The target was an HxlR family DNA-binding transcriptional regulator.

Target sequence: MRKPVETATRVCPVEVATAVLGGAWKLTIVKHLLEKPYRYGQLCRALPLAPPRSLTRQLRELEEDGIVRREVYAEVPPKVEYSLTPLGDSLAPIVDQINAWGKSYPQ

Starting antibody Fv, numbered sequentially along each of its heavy (H:) and light (L:) chains: VH: QVQLVQSGAEVKKPGASVKVSCKASGYNVLLYEMHWVRQAPGQGLEWMGRIELFRGKTAYAPRLQDRVTMTRDTSTSTVYMELSSLRSEDTAVYYCARDTFRLGVKFDYWGQGTTVTVSS VL: DVVMTQSPLSLPVTLGQPASISCKSSQSVVYSDDISLLNWFQQRPGQSPRRLIYEASKRDSGVPDRFSGSGSGTDFTLKISRVEAEDVGVYYCMQTFYVDPTFGQGTRLEIK

In silico complex, binder last:
């Protein structure tokens, strides 16, 4: 368990959610993965504003936290796919509500 | 507490099928995956495949994919492994093992094992 | 597929002496510089396997500190600093970097 998540479990459930889902790109990554599996390059194209280093770090954190599954196929070159775990899939209604709220935000 | 309880020992003839159950308790089973691993007498561990309970999605070891089927019943928190066209080489102890999906944390709990004997 | 090769396959040890088990993978199992997705399991006679080590070097809860794991990349080692009678059994390494987990052949540890 990542230390920010471990620490948050001793505080409250909202802080657990913030520790797991916090960051500029994690909720958007989850939103895309709710539709289908992606390879890394496809995620880069889907999130063009995300710097590659930030995208890679946030994918790794989502994987460490059990939200995203990274499947590596032992072929040449290795095939890598990202998808949601069942825990990640459980975020669907939360992501829908966050997206709806964001549409309503004053511009 | 987490428990994985498997069905009892089976004796089968070559060409038959066997269906082993693994009932999970003590955790939210829909958020986890179950793997099956077998062990022939005096031999090592062989991974057979996996099933996630939420969607029922499966993946099987290539050597076994023609003969193995994994299913789940979410209402009873039970997964099943069925192996068809049995051969004497399929004599083994069959284990279910839990996967947490967290990176680096797999097979933290195992079932007690189910002995399947294939003989004429 | 990724092949995990253990040595030795049989390891007789005198009580109180150290033991060392090697595991080599045919391909790298490094997830990051700090993390190799390599596990060690203990199977005592007549029992289900029990996880000892995850991420190459991290002890599972309740595992005695006489067990230690080390290595990175393709070469890994499980060490027991002082073998006790309860350590008799078969030890397996397993990689989880690739989509299909694979086990080593096992190392049978016996007291001589």
């Amino acid at each position: 368990m990542r230390k920010p998540v471990e620490t948050a479990t001793r505080v409250c459930p909202v802080e657990v959610a913030t520790a797991v889902l916090g960051g500029a790109w994690k909720l958007t990554i989850v939103k895309h993965l709710l539709e289908k599996p992606y390879r890394y390059g496809q995620l880069c194209r889907a999130l063009p504003l995300a710097p590659p280093r930030s995208l890679t770090r946030q994918l790794r954190e989502l994987e460490e936290d059990g939200i995203v599954r990274r499947e590596v196929y032992a072929e040449v070159p290795p095939k890598v796919e990202y998808s949601l775990t069942p825990l990640g899939d459980s975020l669907a209604p939360i992501v829908d509500q966050i997206n709806a709220w964001g549409k309503s935000y004053p511009q | 507490q987490v428990q994985l309880v498997q069905s009892g020992a089976e004796v089968k003839k070559p060409g038959a099928s066997v269906k082993v159950s693994c009932k999970a308790s003590g955790y939210n089973v829909l958020l986890y995956e179950m793997h099956w691993v077998r062990q022939a007498p005096g031999q090592g561990l062989e991974w057979m495949g996996r099933i996630e309970l939420f969607r029922g999605k499966t993946a099987y070891a290539p050597r076994l994919q023609d003969r193995v089927t994994m299913t789940r019943d979410t209402s009873t928190s039970t997964v099943y492994m069925e192996l068809s066209s049995l051969r004497s080489e399929d004599t083994a102890v069959y284990y279910c093992a839990r996967d947490t999906f967290r990176l680096g944390v797999k097979f933290d709990y195992w079932g007690q094992g189910t002995t399947v004997t294939v003989s004429s | 597929d990724v092949v995990m090769t253990q040595s030795p396959l049989s390891l007789p040890v005198t009580l109180g002496q150290p033991a060392s088990i090697s595991c080599k993978s045919s391909q790298s199992v490094v997830y990051s510089d700090d993390i190799s997705l390599l596990n060690w399991f203990q199977q005592r006679p007549g029992q289900s396997p029990r996880r000892l080590i995850y991420e190459a070097s991290k002890r599972d809860s309740g595992v005695p500190d006489r067990f230690s794991g080390s290595g990175s990349g393709t070469d890994f080692t499980l060490k027991i600093s002082r073998v006790e009678a309860e350590d008799v059994g078969v030890y397996y390494c397993m990689q989880t970097f690739y989509v299909d987990p694979t086990f080593g052949q096992g190392t049978r540890l016996e007291i001589k």

All structures and binding outcomes here were predicted by computer, and none was measured in an experiment.

## Variant 1: L:Y31N

The substitution L:Y31N in CDR-L1 greatly reduced predicted binding, so the starting design remained the incumbent. L:Tyr31 had rested against target Arg60 and Glu63 and hydrogen-bonded to the latter. Asparagine, probably too short to reach this helix, kept no stable contact. New contacts elsewhere, including a salt bridge from L:Asp33 to target Arg60, did not make up the loss.

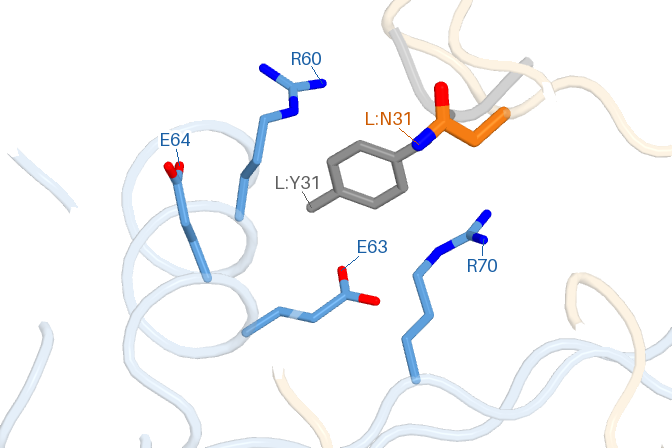
L:Y31N with the old side chain in gray, the new one in orange, and target Arg60, Glu63, Glu64 and Arg70 in blue. Each close-up shows one of several predicted models, with close polar atoms joined by dashes; the text follows the consensus of the predictions, so the two can differ.

## Variant 2: H:F101N

With H:F101N in CDR-H3, the design outperformed the start in silico and became the incumbent. Phenylalanine had touched target Arg69, Thr85 and Pro86, whereas asparagine kept only Thr85. However, H:Glu33 now met target Pro86, H:Phe54 reached Ser90, and H:Arg55 lay against Asp89. Replacing the bulky ring with a small amide may have let the neighboring loops settle closer.

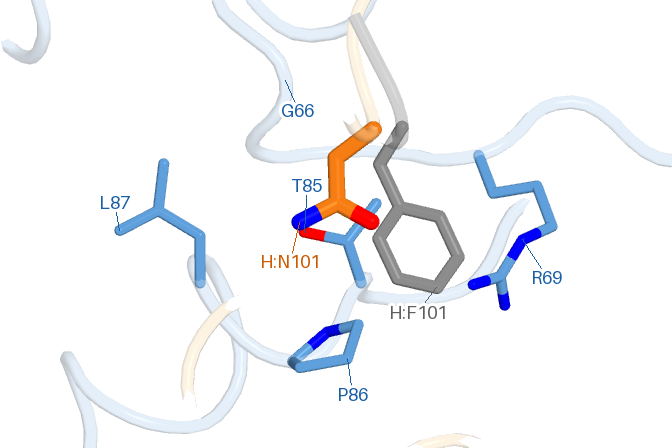
H:F101N beside target Gly66, Arg69, Thr85, Pro86 and Leu87.

## Variant 3: H:F54G

Predicted binding was essentially unchanged by H:F54G in CDR-H2, and the substitution was not kept. The ring had covered target Pro86, Asp89 and Ser90, while glycine made no lasting contact. Among other shifts, H:Glu52 gained a salt bridge to target Arg69, and H:Arg55 a hydrogen bond to the Leu84 backbone. Either the ring contributed little or these shifts offset its removal.

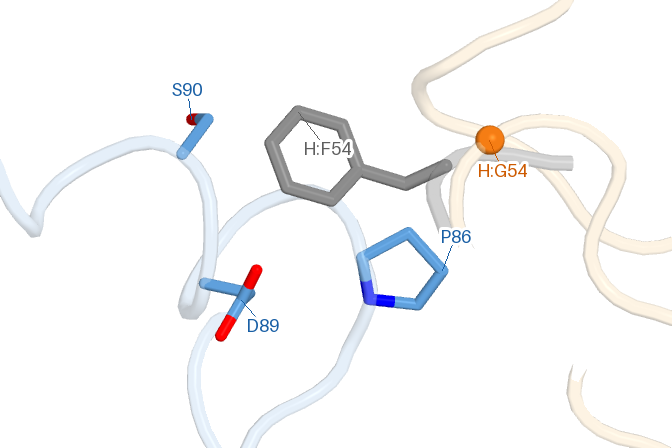
H:F54G with target Pro86, Asp89 and Ser90.

## Variant 4: H:L103Y

The CDR-H3 substitution H:L103Y was inferior by the score, and leucine stayed. Both side chains leaned on target Glu64, and the variant added a contact between H:Arg102 and target Met1. The contacts did not explain the decline, although the larger, more rigid tyrosine may have been harder to accommodate against the helix.

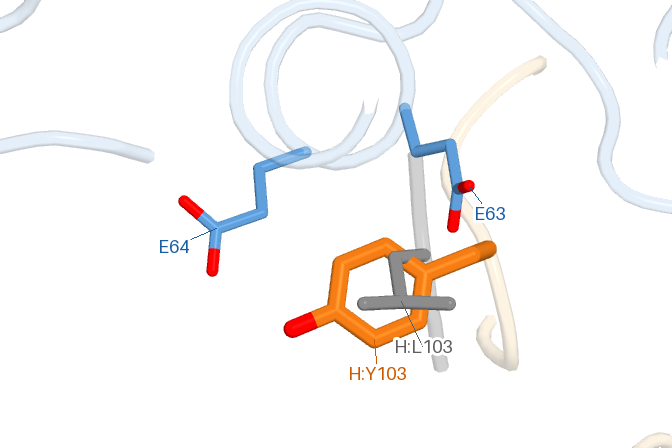
H:L103Y next to target Glu63 and Glu64.

## Variant 5: L:V99A

Shortening a CDR-L3 side chain with L:V99A left the modelled interaction about as strong as before, and the incumbent stood. Alanine gave up valine's contact with target Glu71 but still touched Tyr73 and preserved the main-chain hydrogen bond with Val72. That bond to the target strand uses no side-chain atoms, which may explain the tolerance.

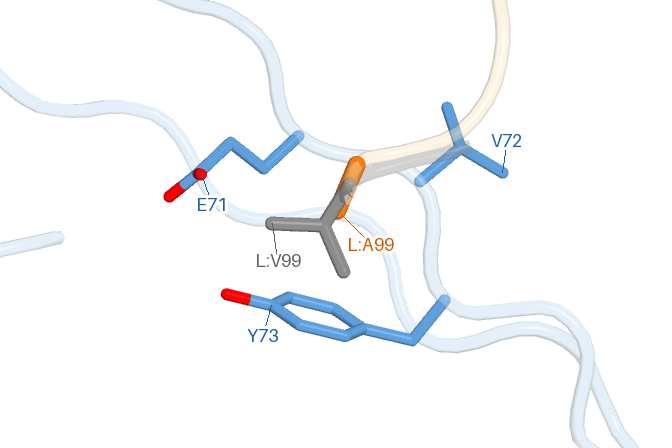
L:V99A alongside target Glu71, Val72 and Tyr73.

## Variant 6: L:Y31F

The variant carrying L:Y31F in CDR-L1 was predicted to bind more weakly and was set aside. In the incumbent, tyrosine contacted target Arg60, Glu63 and Arg70. Phenylalanine stayed against Arg60 and Glu63 and exchanged Arg70 for Glu64, but without a hydroxyl it lost the hydrogen bond to Glu63. An aromatic ring alone apparently supplied only part of what this charged patch favored.

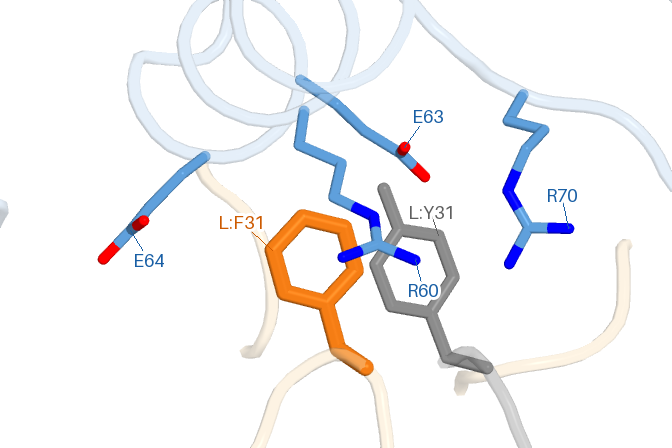
L:Y31F among target Arg60, Glu63, Glu64 and Arg70.

## Variant 7: H:R55L

H:R55L in CDR-H2 underperformed the incumbent in silico. Arginine had both lain against target Asp89 and formed a salt bridge with it. Leucine remained in contact but offered the carboxylate only a hydrocarbon surface. The positive charge therefore seemed to be the useful feature, and arginine was retained.

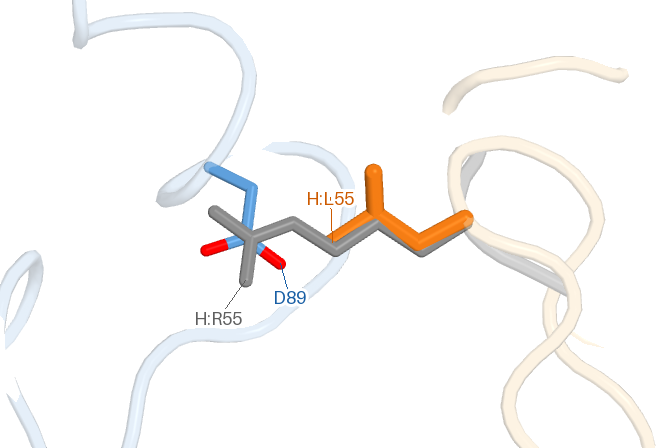
H:R55L facing target Asp89.

## Variant 8: H:E52F

The modelled interaction got weaker with H:E52F in CDR-H2, which was dropped. Phenylalanine kept glutamate's contact with target Pro86 and removed a negative charge near Asp89, but H:Phe54 lost its contacts with target Pro86, Asp89 and Ser90. Since H:F54G had shed those at no clear cost, they were unlikely to be the whole reason. The new ring may have crowded the loop, or the acid may have been useful in itself.

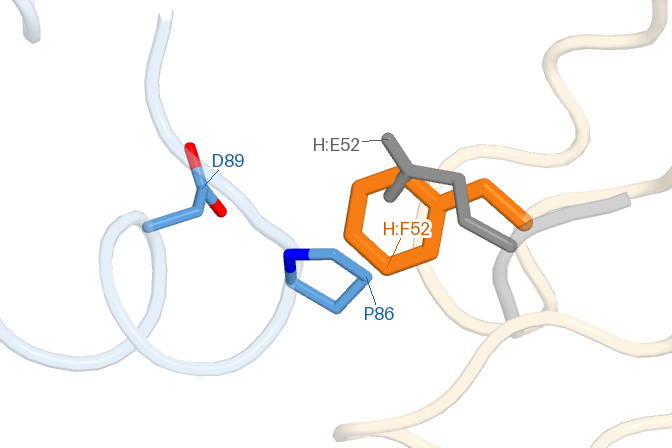
H:E52F near target Pro86 and Asp89.

## Variant 9: L:Y31H

Placing histidine in CDR-L1 through L:Y31H reduced predicted binding, leaving the incumbent in place. Histidine still touched target Glu63 and hydrogen-bonded to it, but the smaller ring lacked tyrosine's contacts with Arg60 and Arg70. Taken with L:Y31F, this suggested that the position needed both the hydrogen bond and broad packing.

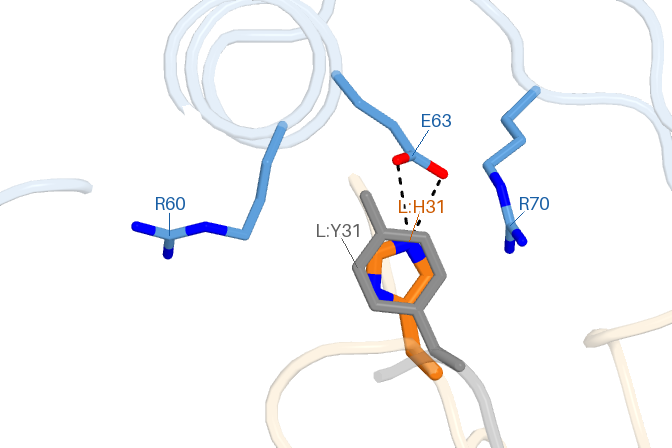
L:Y31H with target Arg60, Glu63 and Arg70.

## Variant 10: H:F54L

H:F54L in CDR-H2 was roughly level with the incumbent by the score and was not carried forward. Where phenylalanine had lain across target Pro86, Asp89 and Ser90, leucine only grazed the first two. With glycine also tolerated, the ring appeared dispensable, a reminder that a side chain can touch the target without adding much predicted affinity.

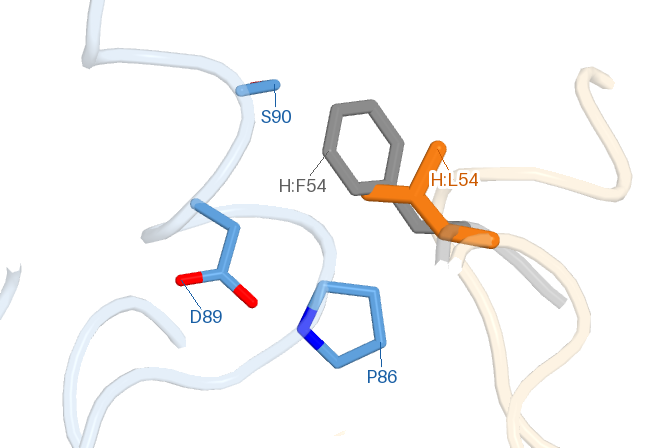
H:F54L beside target Pro86, Asp89 and Ser90.

## Variant 11: L:S32F

Adding a ring to CDR-L1 with L:S32F made no appreciable difference to predicted binding, so serine stayed. Serine had only brushed target Arg60. Phenylalanine settled against Thr56 and Arg60, and L:Asp34 gained a salt bridge to that same arginine. The contacts alone did not reveal why these additions brought no benefit.

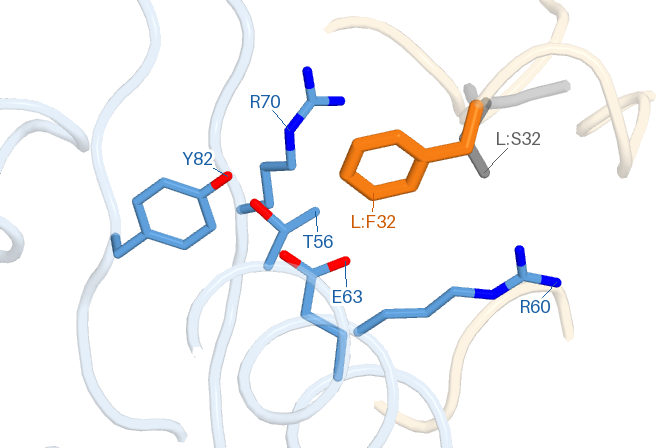
L:S32F with target Thr56, Arg60, Glu63, Arg70 and Tyr82.

## Variant 12: L:Y31E

The CDR-L1 variant L:Y31E underperformed in silico and was discarded. Glutamate formed a salt bridge with target Arg70, but it gave up tyrosine's packing and hydrogen bond and brought a negative charge close to Glu63. On this patch of mixed charge, the new attraction was probably outweighed by repulsion and the missing ring.

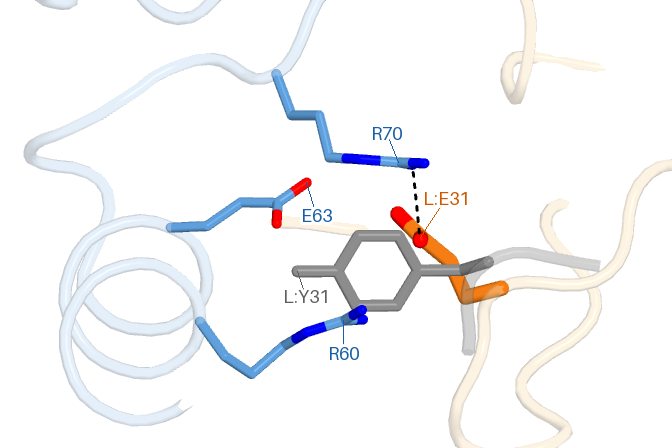
L:Y31E among target Arg60, Glu63 and Arg70.

## Variant 13: H:E52D

With H:E52D in CDR-H2, the design was predicted to bind more tightly, and the substitution joined H:F101N in the incumbent. Like glutamate, aspartate touched target Pro86 and sat near the negative charge of Asp89, so the contacts did not account for the gain. Being one methylene shorter, it may have fitted more easily or had less flexibility to lose on binding.

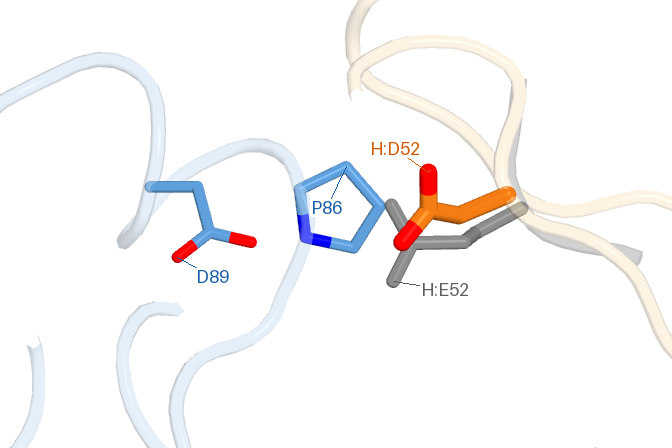
H:E52D next to target Pro86 and Asp89.

## Variant 14: H:R50Q

H:R50Q in CDR-H2 proved inferior to the new incumbent by the score and was not adopted. Arginine had formed a salt bridge with target Glu71 while lying near the positive Arg69. Glutamine held no persistent contact, and a salt bridge between H:Lys57 and target Asp89 also disappeared. These pairings were apparently worth more than any relief from repulsion.

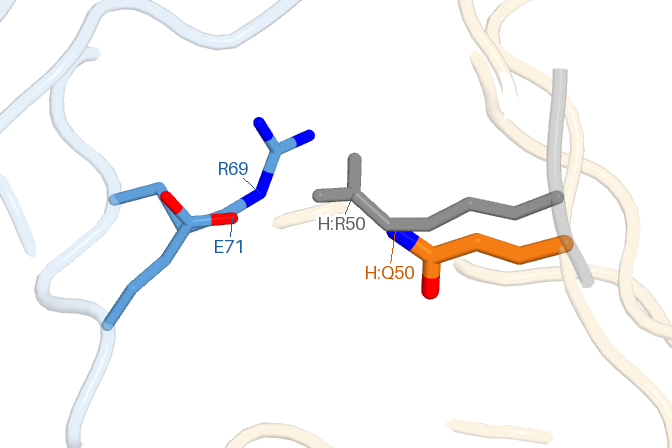
H:R50Q facing target Arg69 and Glu71.

## Variant 15: H:E33Q

Predicted binding improved with H:E33Q in CDR-H1, which was carried forward alongside H:E52D and H:F101N. Glutamine kept the contact with target Pro86 and replaced glutamate's salt bridge to Arg69 with a hydrogen bond. Meanwhile, H:Asp52 gained a salt bridge to that arginine, and L:Val99 added packing against target Val72. One acid and one neutral amide may have suited Arg69 better than two neighboring acids that repelled each other.

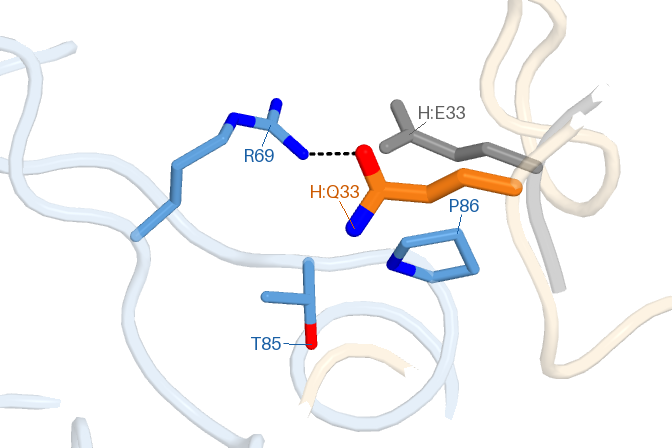
H:E33Q with target Arg69, Thr85 and Pro86.

## Variant 16: H:D52A

The modelled interaction became far weaker with H:D52A in CDR-H2, and aspartate was retained. Alanine still touched target Pro86 but could not pair with Arg69. The hydrogen bond from H:Lys57 to the target Leu84 backbone also vanished, as did the main-chain bond between H:Leu103 and target Glu63. The spread of these losses suggested that the aspartate helped position both CDR-H2 and CDR-H3 on the target.

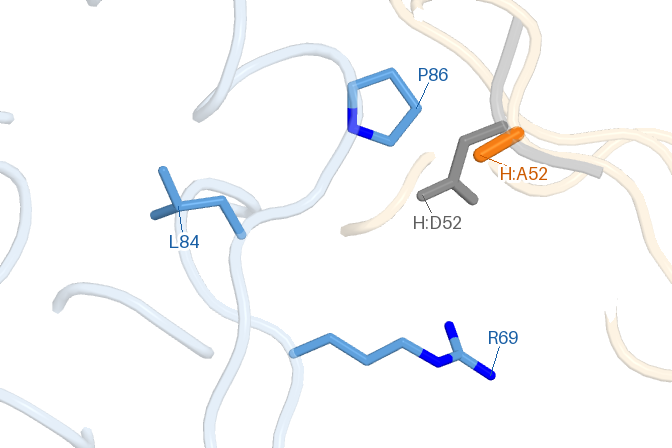
H:D52A near target Arg69, Leu84 and Pro86.

## Variant 17: H:Y32L

H:Y32L in CDR-H1 reduced predicted binding and was left out. Tyrosine and leucine each made only glancing contact with target Pro86, so direct contacts offered no explanation. The tyrosine may instead have supported the shape of its loop, including the adjacent H:Gln33.

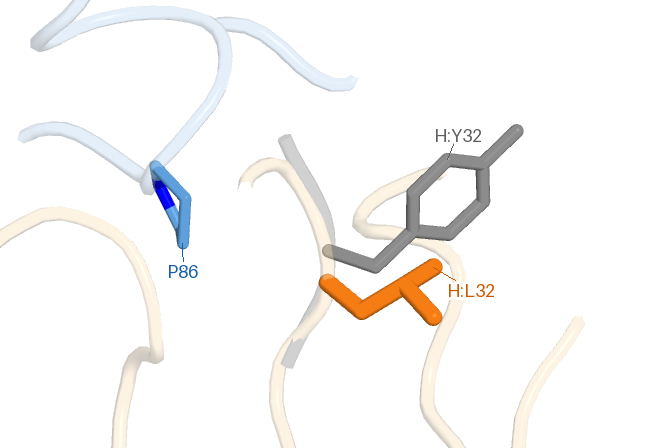
H:Y32L beside target Pro86.

## The final design and the target's preferences

The best design overall was variant 15, which combined H:E33Q, H:E52D and H:F101N with an unaltered light chain. It was predicted to bind far more tightly than the start, and its interface was modelled with confidence.

Final sequence: VH: QVQLVQSGAEVKKPGASVKVSCKASGYNVLLYQMHWVRQAPGQGLEWMGRIDLFRGKTAYAPRLQDRVTMTRDTSTSTVYMELSSLRSEDTAVYYCARDTNRLGVKFDYWGQGTTVTVSS VL: DVVMTQSPLSLPVTLGQPASISCKSSQSVVYSDDISLLNWFQQRPGQSPRRLIYEASKRDSGVPDRFSGSGSGTDFTLKISRVEAEDVGVYYCMQTFYVDPTFGQGTRLEIK

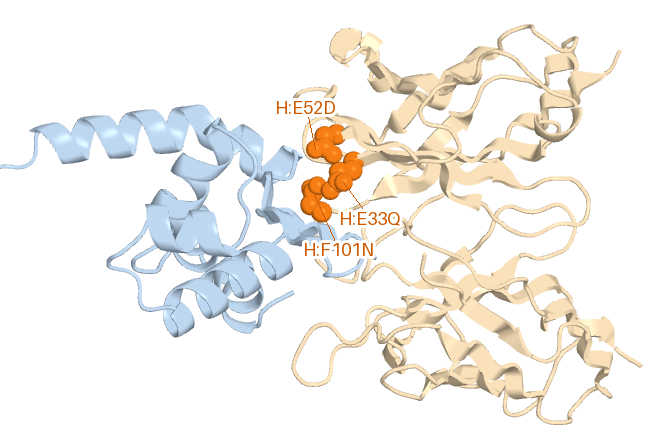
The whole final complex, with the target in pale blue, the binder in pale orange, and side chains that differ from the start as orange spheres.

Around target Arg69, Glu71, Pro86 and Asp89, the predictions favored a precisely arranged polar surface on the heavy chain. A short acid at H:Asp52 and a neutral amide at H:Gln33 shared Arg69, while the positive side chains of H:Arg50 and H:Arg55 paired with Glu71 and Asp89, respectively. Beside target Gly66 and Thr85, the small, polar H:Asn101 was preferred to phenylalanine.

At the target helix bearing Arg60, Glu63 and Glu64, the predictions favored leucine over tyrosine at H:103, and tyrosine at L:31, where no replacement tried matched its combination of ring and hydroxyl. CDR-L3 lay along target Glu71 to Ala74, with a main-chain hydrogen bond that either valine or alanine at L:99 could supply.

The models argued against placing aromatic bulk at H:52, H:101 or H:103, removing the charges at H:50, H:52 or H:55, and replacing L:Tyr31 or H:Tyr32. Side-chain size mattered little in the variants tried at H:54 and L:32. Overall, predicted binding to this target benefited more from well-placed charges and hydrogen bonds than from extra hydrophobic contact.